The target is ribosome-binding factor A from Alphaproteobacteria.

Target sequence: MAAGRWESARKYRVGRAVQEALAHVLAGDSLRDPVLREANVTVLEVRMSPDLRRADVFILPFGTDRADAPAELLEHLVRAAPYLAGAVARQARLRYAPKLHFRLDQQLDRAADVDRLLDAPSPVDAA

Starting minibinder: SSKKAKEESNSPEGKKLKKKIKELQKELEKLAKEMKDKNVKNHMLQVKEIGKKMKNASLKLLRAFIRHIRTVLRYNRRHKKIDEALEAAEQ

The two are predicted to dock like this:
């Protein structure tokens, strides 16, 4: 029973826990930055590094049709990342606060490729 | 003024707009039911908070929110496939 399967499952479960904790922190009242307090955003996915020290956080902003609003939000998230990492670690009861790297959804092309592989047609019903 | 708003609301253009908004609200109800039925836990908090702001939303904002929910559902589908793959690996 390979260690790789346990590492993959743990990495995935920690990513889900970080995603949930981050959603709570972003929705809560603890943020001082008015751009972050007023932002409408959904955390789509968190991908953990194998050592669980880095979290790639994929976000989807909502609320305006302004082309510059997502980039502005991203800048504010990057500045707040050390604070958010600590808050997330406390909320999710992690031993170490992961380093948060925020990304817009356009950087999920690799995840889309995995979806295509999982959705590949099977030779069912043709036989 | 309220007088001008009433005239616009009763015009053919205003009636078309109201009909289109109702169509989008029906689509939104369908998507909200799908999120509930599929138990989209990891996204529900943030989507619900945005949804509170959709009361009396413009046509443009409603369309944007529907697109937002559809994107969330695509990610949920991907997450479920990963879950299934991990469960299969337990055998």
């Amino acid at each position: 029973m390979a260690a790789g399967r346990w590492e993959s499952a743990r990495k995935y479960r920690v990513g889900r826990a970080v995603q949930e904790a981050l959603a709570h922190v972003l929705a809560g009242d603890s943020l001082r930055d008015p751009v972050l307090r007023e932002a409408n955003v959904t955390v789509l996915e968190v991908r953990m590094s194998p050592d669980l020290r880095r979290a790639d956080v994929f976000i989807l902003p909502f609320g305006t049709d302004r082309a510059d609003a997502p980039a502005e939000l991203l800048e504010h998230l990057v500045r707040a990342a050390p604070y958010l990492a600590g808050a997330v670690a406390r909320q999710a009861r992690l031993r170490y606060a992961p380093k948060l790297h925020f990304r817009l959804d356009q950087q999920l092309d690799r995840a889309a490729d995995v979806d295509r592989l999982l959705d590949a047609p099977s030779p069912v019903d043709a036989a | 003024s309220s007088k001008k708003a009433k005239e616009e609301s009763n015009s053919p253009e205003g009636k078309k707009l109201k009909k289109k908004i109702k169509e989008l609200q029906k689509e939104l109800e369908k998507l909200a039911k799908e999120m509930k039925d599929k138990n989209v836990k990891n996204h529900m908090l943030q989507v619900k908070e945005i949804g509170k702001k959709m009361k009396n939303a413009s046509l443009k904002l409603l369309r944007a929110f529907i697109r937002h929910i559809r994107t969330v559902l695509r990610y949920n589908r991907r997450h479920k496939k990963i879950d299934e793959a991990l469960e299969a690996a337990e055998q």

All structures and binding effects here are computational predictions, not measurements.

## Variant 1

The predicted effect of changing binder valine 72 to isoleucine and alanine 88 to glutamate is negative. Val72 only grazes target Thr42 and Leu44, while the larger Ile72 rests against Thr42. Position 88 makes no lasting contact. Binder His79 loses its hydrogen bond to target Glu45, which may outweigh the added packing. The starting design remains the baseline.

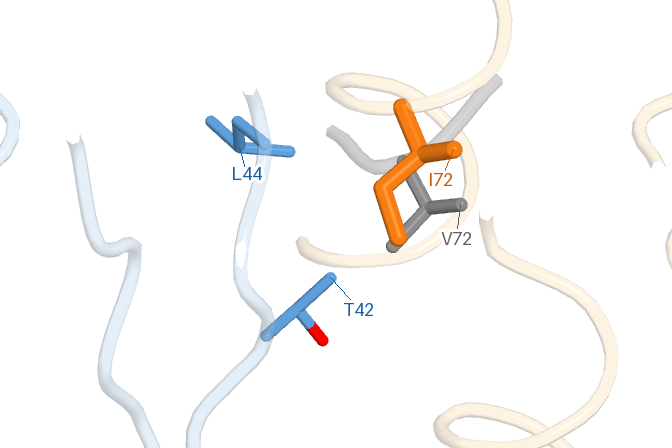
Valine 72 to isoleucine, with the old side chain gray, the new one orange, and target Thr42 and Leu44 blue. Throughout, dashed lines are the polar contacts of just the one model drawn; the description keeps to bonds found in a majority of the models.

## Variant 2

Our model estimates that arginine 63 to lysine with valine 72 to isoleucine diminishes binding. Position 63 stays off the target. Ile72 again meets target Thr42, and binder His79 again loses its bond to target Glu45, suggesting that the extra bulk is awkward in this baseline.

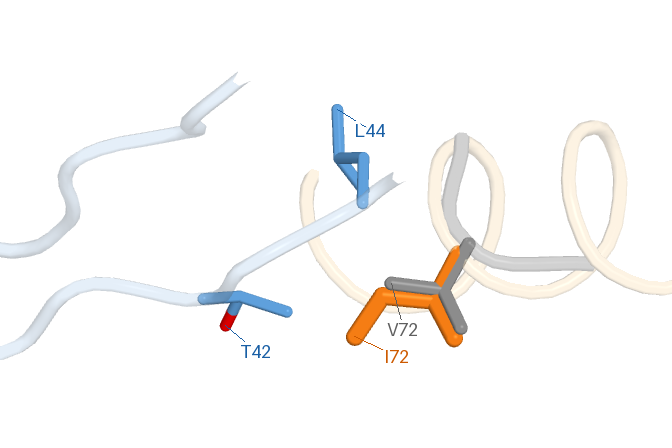
Valine 72 to isoleucine, beside target Thr42 and Leu44.

## Variant 3

With arginine 74 to lysine and glutamate 90 to leucine, the binder is expected to hold the target far less avidly than the baseline. Both original residues only brush the target, and Leu90 gives up a faint contact with target Arg13. Binder His43, Gln46 and Ile50 also lose contacts along target residues 40 to 42, so the damage may be indirect.

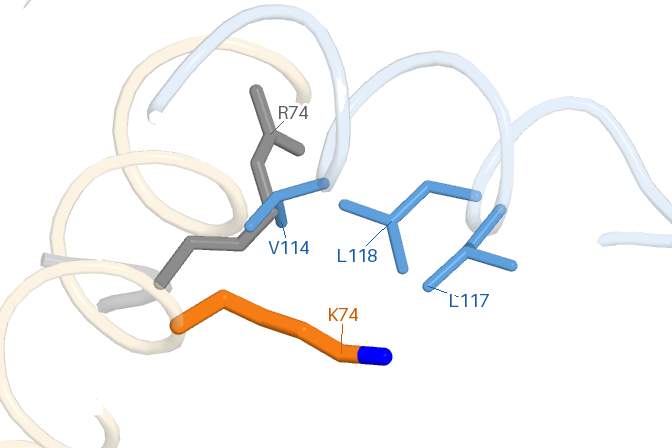
Arginine 74 to lysine near target Val114, Leu117 and Leu118, with the old binder overlaid on the new pose.

## Variant 4

The computed effect of serine 9 to alanine plus arginine 63 to lysine is neutral. Neither position engages the target before or after. Since Lys63 is tolerated here, Ile72 becomes the likelier cause of the decline in variant 2.

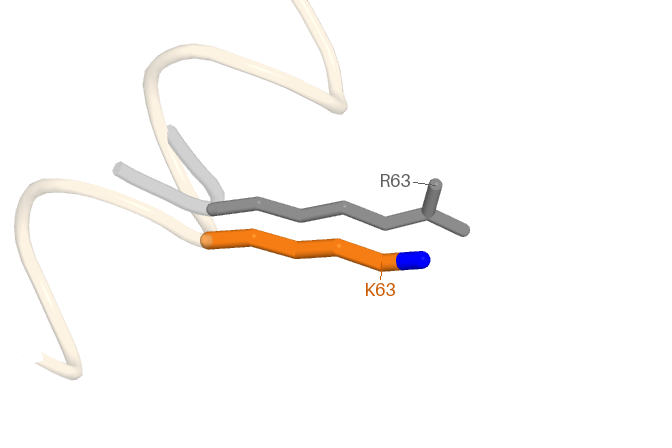
Arginine 63 to lysine, with no target residue close enough to show.

## Variant 5

Our model estimates that phenylalanine 65 to methionine with isoleucine 82 to valine weakens binding. Each keeps its target partner, Phe62 and Tyr12 respectively, but a flexible chain and a shorter branch may cover those aromatic rings less well. The binder also shifts, and its His43 loses hydrogen bonds to target Gln19 and the Leu44 backbone.

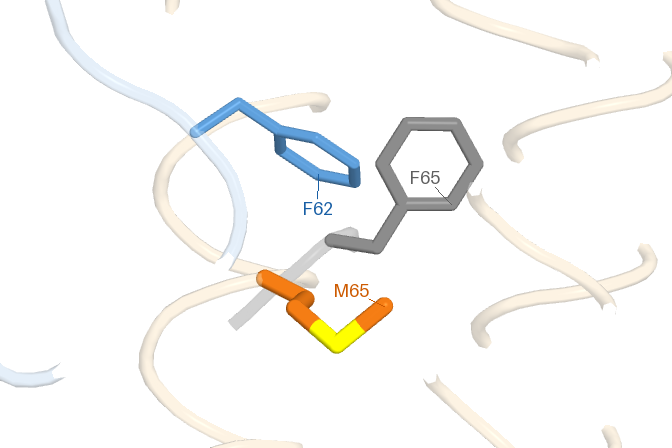
Phenylalanine 65 to methionine, against target Phe62.

## Variant 6

The variant carrying isoleucine 50 to valine and aspartate 83 to glutamate is predicted to bind less avidly than the baseline. Ile50 lies against target Asn40 and Phe62, whereas valine, one carbon smaller, hardly reaches Phe62. Glu83 touches target Tyr12 but lacks the aspartate's hydrogen bond to it and salt bridge to target Arg16. The pose moves too, and either substitution could be responsible.

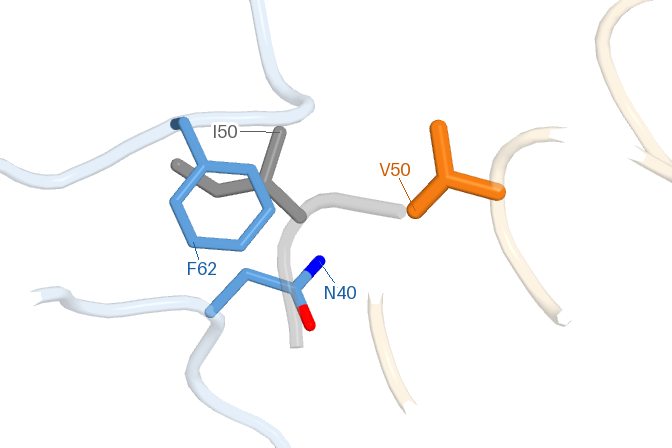
Isoleucine 50 to valine near target Asn40 and Phe62, with the old binder overlaid on the new pose.

## Variant 7

The modelled effect of histidine 68 to phenylalanine with lysine 81 to arginine is strongly negative. His68 hydrogen-bonds to target Thr42 while nestling against Leu60 and Phe62, and Lys81 has no stable partner. The variant cannot be placed reliably on the target, so its contacts are unknown. A plausible cause is that phenylalanine supplies a ring without the hydrogen-bonding nitrogens.

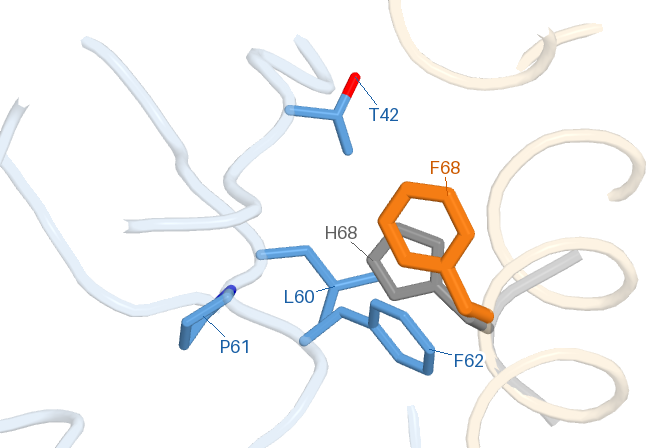
Histidine 68 to phenylalanine, with target Thr42, Leu60, Pro61 and Phe62.

## Variant 8

Our model estimates that leucine 45 to phenylalanine and lysine 53 to phenylalanine together sharply diminish binding. Leu45 sits against target His24 and Ala27, but Phe45 finds no steady partner. Phe53 trades the lysine's hydrogen bond to target Asn40 for contact with Gly63. The binder shifts, and its Gln46 loses a bond to the target Val41 backbone.

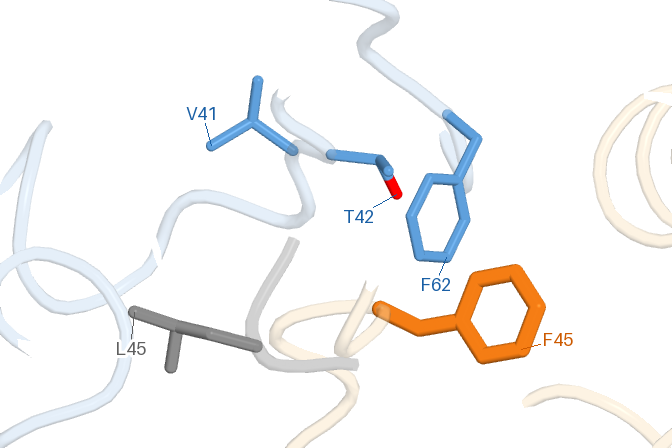
Leucine 45 to phenylalanine with target Val41, Thr42 and Phe62, the old binder overlaid on the new pose.

## Variant 9

With phenylalanine 65 to methionine and histidine 79 to methionine, predicted binding falls far below the baseline. Met65 still meets target Phe62. His79 hydrogen-bonds to target Glu45 and, through its backbone, to Tyr12 and Arg16. In the shifted pose, Met79 keeps only the Tyr12 bond. Losing the polar ring probably hurts, though Met65 may contribute.

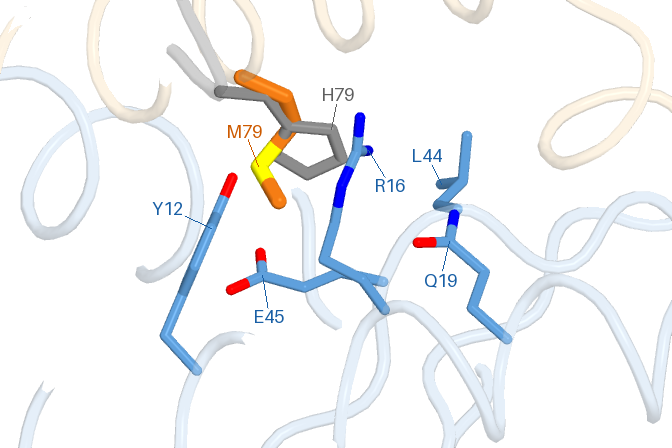
Histidine 79 to methionine, with target Tyr12, Arg16 and Glu45.

## Variant 10

The predicted effect of lysine 30 to glutamate is neutral. This helix 2 position has no persistent target contact with either charge. Binder Tyr75 gains a hydrogen bond to target Asp105 without evident benefit.

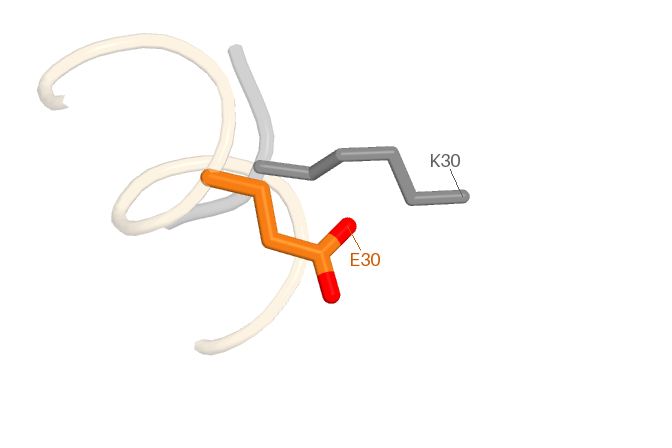
Lysine 30 to glutamate, with no target residue in range.

## Variant 11

Our model estimates that leucine 45 to asparagine with lysine 81 to isoleucine greatly reduces binding. Position 81 stays clear of the target, while polar Asn45 loses the leucine's contacts with target His24 and Ala27. Together with variant 8, this suggests that the patch prefers a medium-sized aliphatic side chain, although neither variant isolates position 45.

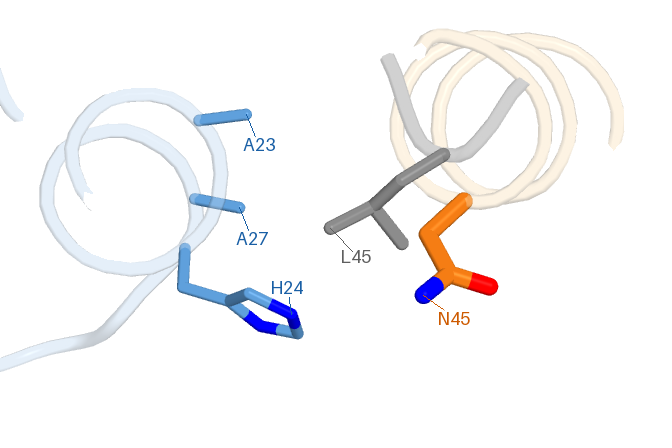
Leucine 45 to asparagine, near target Ala23, His24 and Ala27.

## Variant 12

The asparagine 76 to alanine variant is expected to bind far more avidly than the baseline. Neither side chain holds the target directly, but the binder settles differently. Its Asp37 and Lys38 gain salt bridges to target Arg16 and Glu20 respectively, while its His43 gives up bonds to target Gln19 and the Leu44 backbone.

Alanine is small and favors helices, so it may let helix 4 sit in a way that brings these complementary charges together. This variant becomes the baseline.

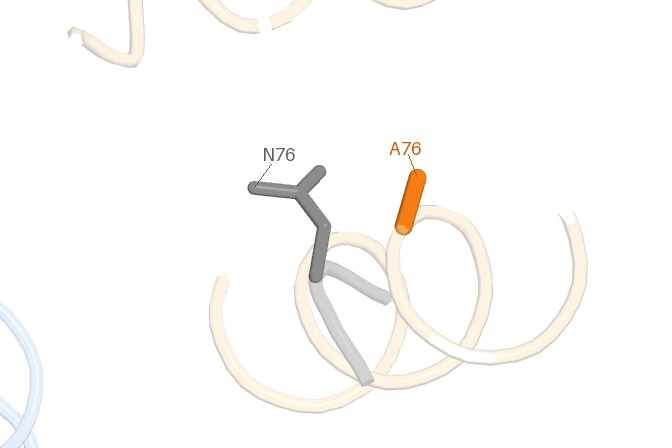
Asparagine 76 to alanine, with the old binder overlaid on the new pose and no target residue in range.

## Variant 13

The computed effect of tyrosine 75 to phenylalanine is strongly negative. Both rings lie on target Leu44 and Glu45, but removing the hydroxyl removes a hydrogen bond to target Asp105. The binder moves and loses its new Asp37 and Lys38 salt bridges, so the hydroxyl may help hold the pose.

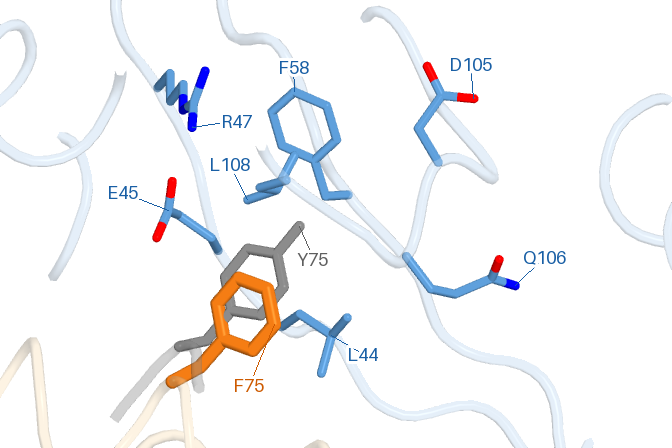
Tyrosine 75 to phenylalanine, with target Leu44, Glu45, Asp105 and Leu108.

## Variant 14

Our model estimates that aspartate 37 to tyrosine with arginine 67 to valine leaves binding about unchanged. Tyr37 leans on target Arg16 in place of the salt bridge. Val67 loses the arginine's contact with target Asp115 and only skims Ala111. Binder Lys38 also loses its salt bridge, but new hydrogen bonds to target Gln19 and Glu20 may compensate. Neither substitution is kept.

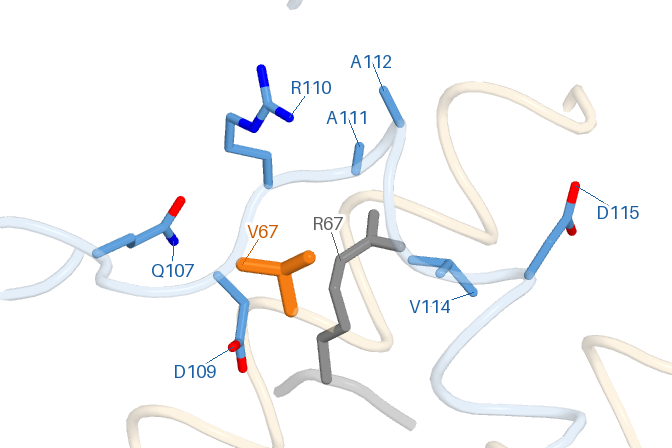
Arginine 67 to valine, near target Ala111, Val114 and Asp115.

## Variant 15

With aspartate 37 to histidine and threonine 71 to leucine, the design is predicted to bind much as the baseline does. His37 replaces the salt bridge to target Arg16 with a hydrogen bond and packing. Leu71 keeps contact with target Leu60 but loses Leu44. Position 37 seems to have several acceptable ways of engaging the arginine. The baseline stands.

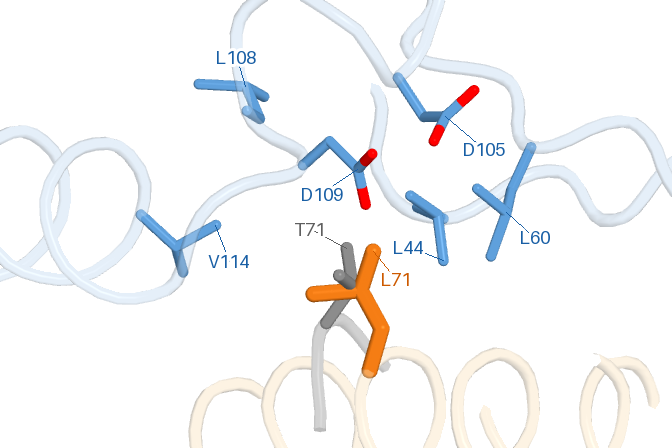
Threonine 71 to leucine, with target Leu44, Leu60 and Leu108.

## Variant 16

The modelled effect of isoleucine 82 to tryptophan plus aspartate 83 to arginine is neutral. Both positions disengage, giving up contact with target Tyr12 and a salt bridge to target Arg16 respectively. As the pose adjusts, binder Asn39 and Asn42 gain hydrogen bonds to target Gln19, perhaps offsetting the losses. The pair is not carried forward.

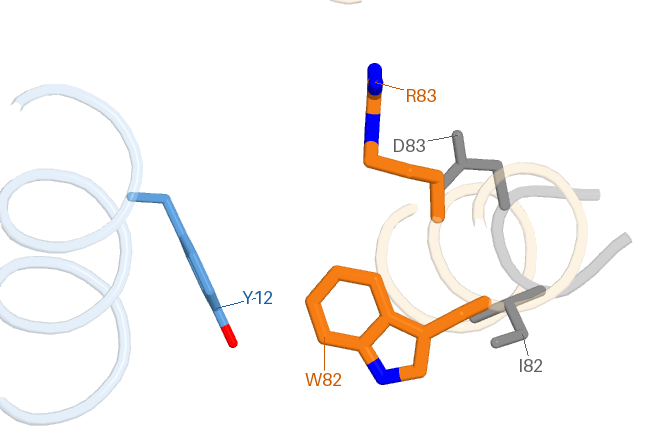
Isoleucine 82 to tryptophan and aspartate 83 to arginine near target Tyr12, with the old binder overlaid on the new pose.

## Variant 17

Our model estimates that arginine 63 to alanine greatly diminishes binding. Arg63 has no stable target partner and Ala63 merely grazes target Val114, so local contacts do not explain this. The binder does reposition, losing its Asp37 and Lys38 salt bridges. Since lysine is tolerated in variant 4, a long, positive side chain may matter indirectly.

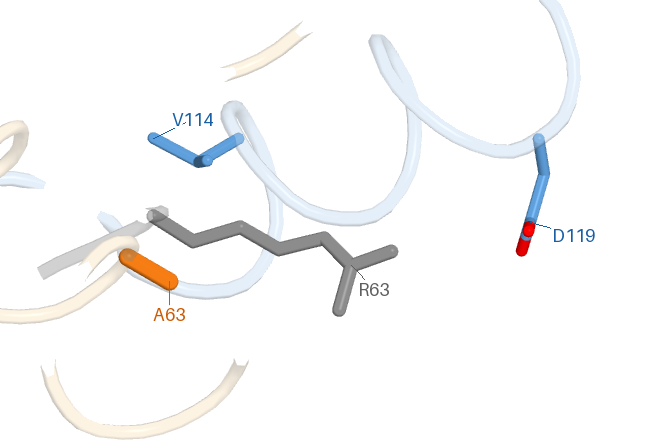
Arginine 63 to alanine, near target Val114 and Asp119.

## Variant 18

The lysine 38 to histidine variant is expected to bind far less avidly than the baseline. Lys38 lies along target Glu20 and pairs with its charge. Histidine, shorter and mostly neutral, makes no lasting contact. The neighboring bridge from binder Asp37 to target Arg16 also disappears, suggesting that the lysine anchors this region.

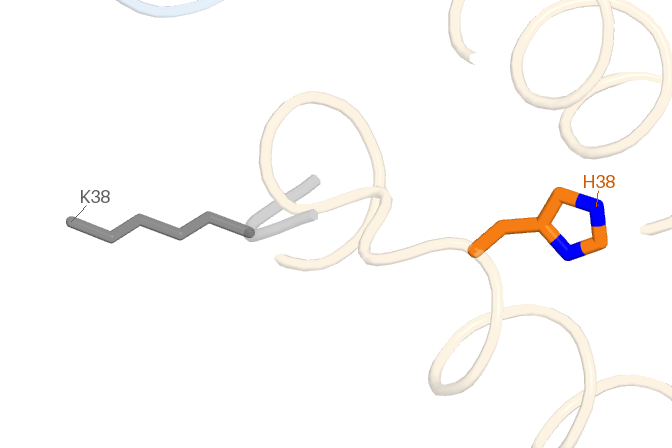
Lysine 38 to histidine, with the old binder overlaid on the new pose and no target residue in range.

## Variant 19

The predicted effect of lysine 53 to glutamate with valine 72 to isoleucine is positive. Position 53 is off the interface before and after. Val72 only brushes target Leu44 and Leu60, whereas Ile72 settles on Thr42. With the pose adjusted, binder Gln46 gains contact with target Thr42 and a bond to the Val41 backbone, while binder His43 loses contacts along that strand.

Ile72 accompanies declines in variants 1 and 2, so its value may depend on the Ala76 background, or Glu53 may supply the gain. Both substitutions are kept.

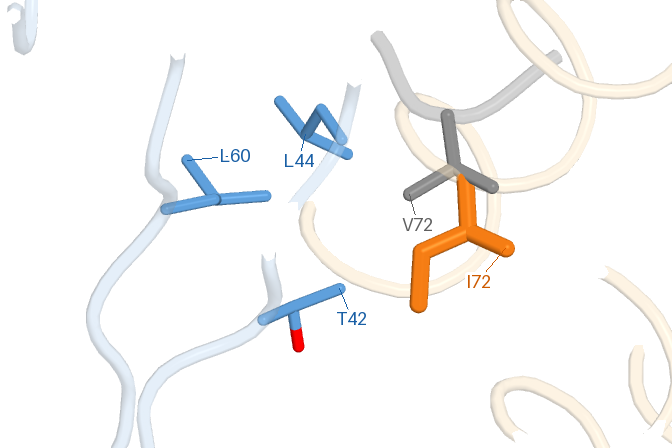
Valine 72 to isoleucine, with target Thr42, Leu44 and Leu60.

## What the target wants

The best design overall combines lysine 53 to glutamate, valine 72 to isoleucine and asparagine 76 to alanine. It is predicted to bind far better than the start, with a confidently modelled interface.

Final sequence: SSKKAKEESNSPEGKKLKKKIKELQKELEKLAKEMKDKNVKNHMLQVKEIGKEMKNASLKLLRAFIRHIRTILRYARRHKKIDEALEAAEQ

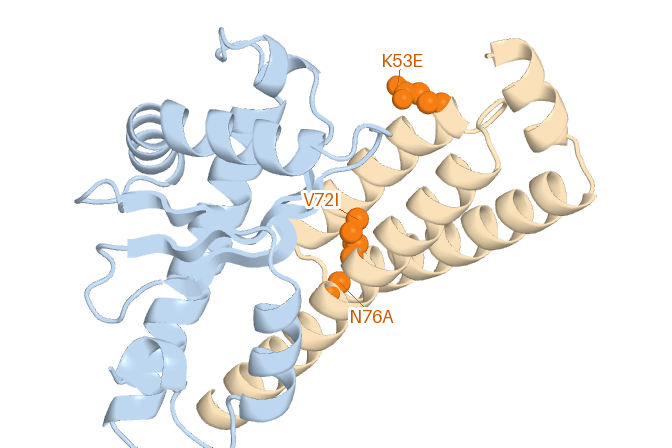
The final complex, with the target pale blue, the binder pale orange, and the substituted side chains as orange spheres.

The predictions favor hydrophobic cover for target Phe62, supplied by binder Ile50, Met54, Leu61 and Phe65. Along the target's strands, they favor side chains that combine packing with hydrogen bonding: binder Gln46 and His68 at target Thr42, and binder His79 at target Glu45. Binder Thr71, Ile72 and Tyr75 fill out this surface.

On the target's helix, they favor complementary charges, with binder Lys38 facing Glu20, Glu90 facing Arg13, and the more replaceable Asp37 facing Arg16. Binder Asn39 bonds to that helix's backbone, while binder Ile82 and Leu86 cover target Tyr12.

The predictions argue against removing the Tyr75 hydroxyl or replacing Lys38 with histidine. Paired substitutions also caution against nonpolar replacements for binder His68 or His79, a smaller residue at 50, methionine at 65 and, in the starting pose, replacing Leu45. Finally, they favor alanine at 76 and a long, basic residue at 63, even though neither steadily touches the target.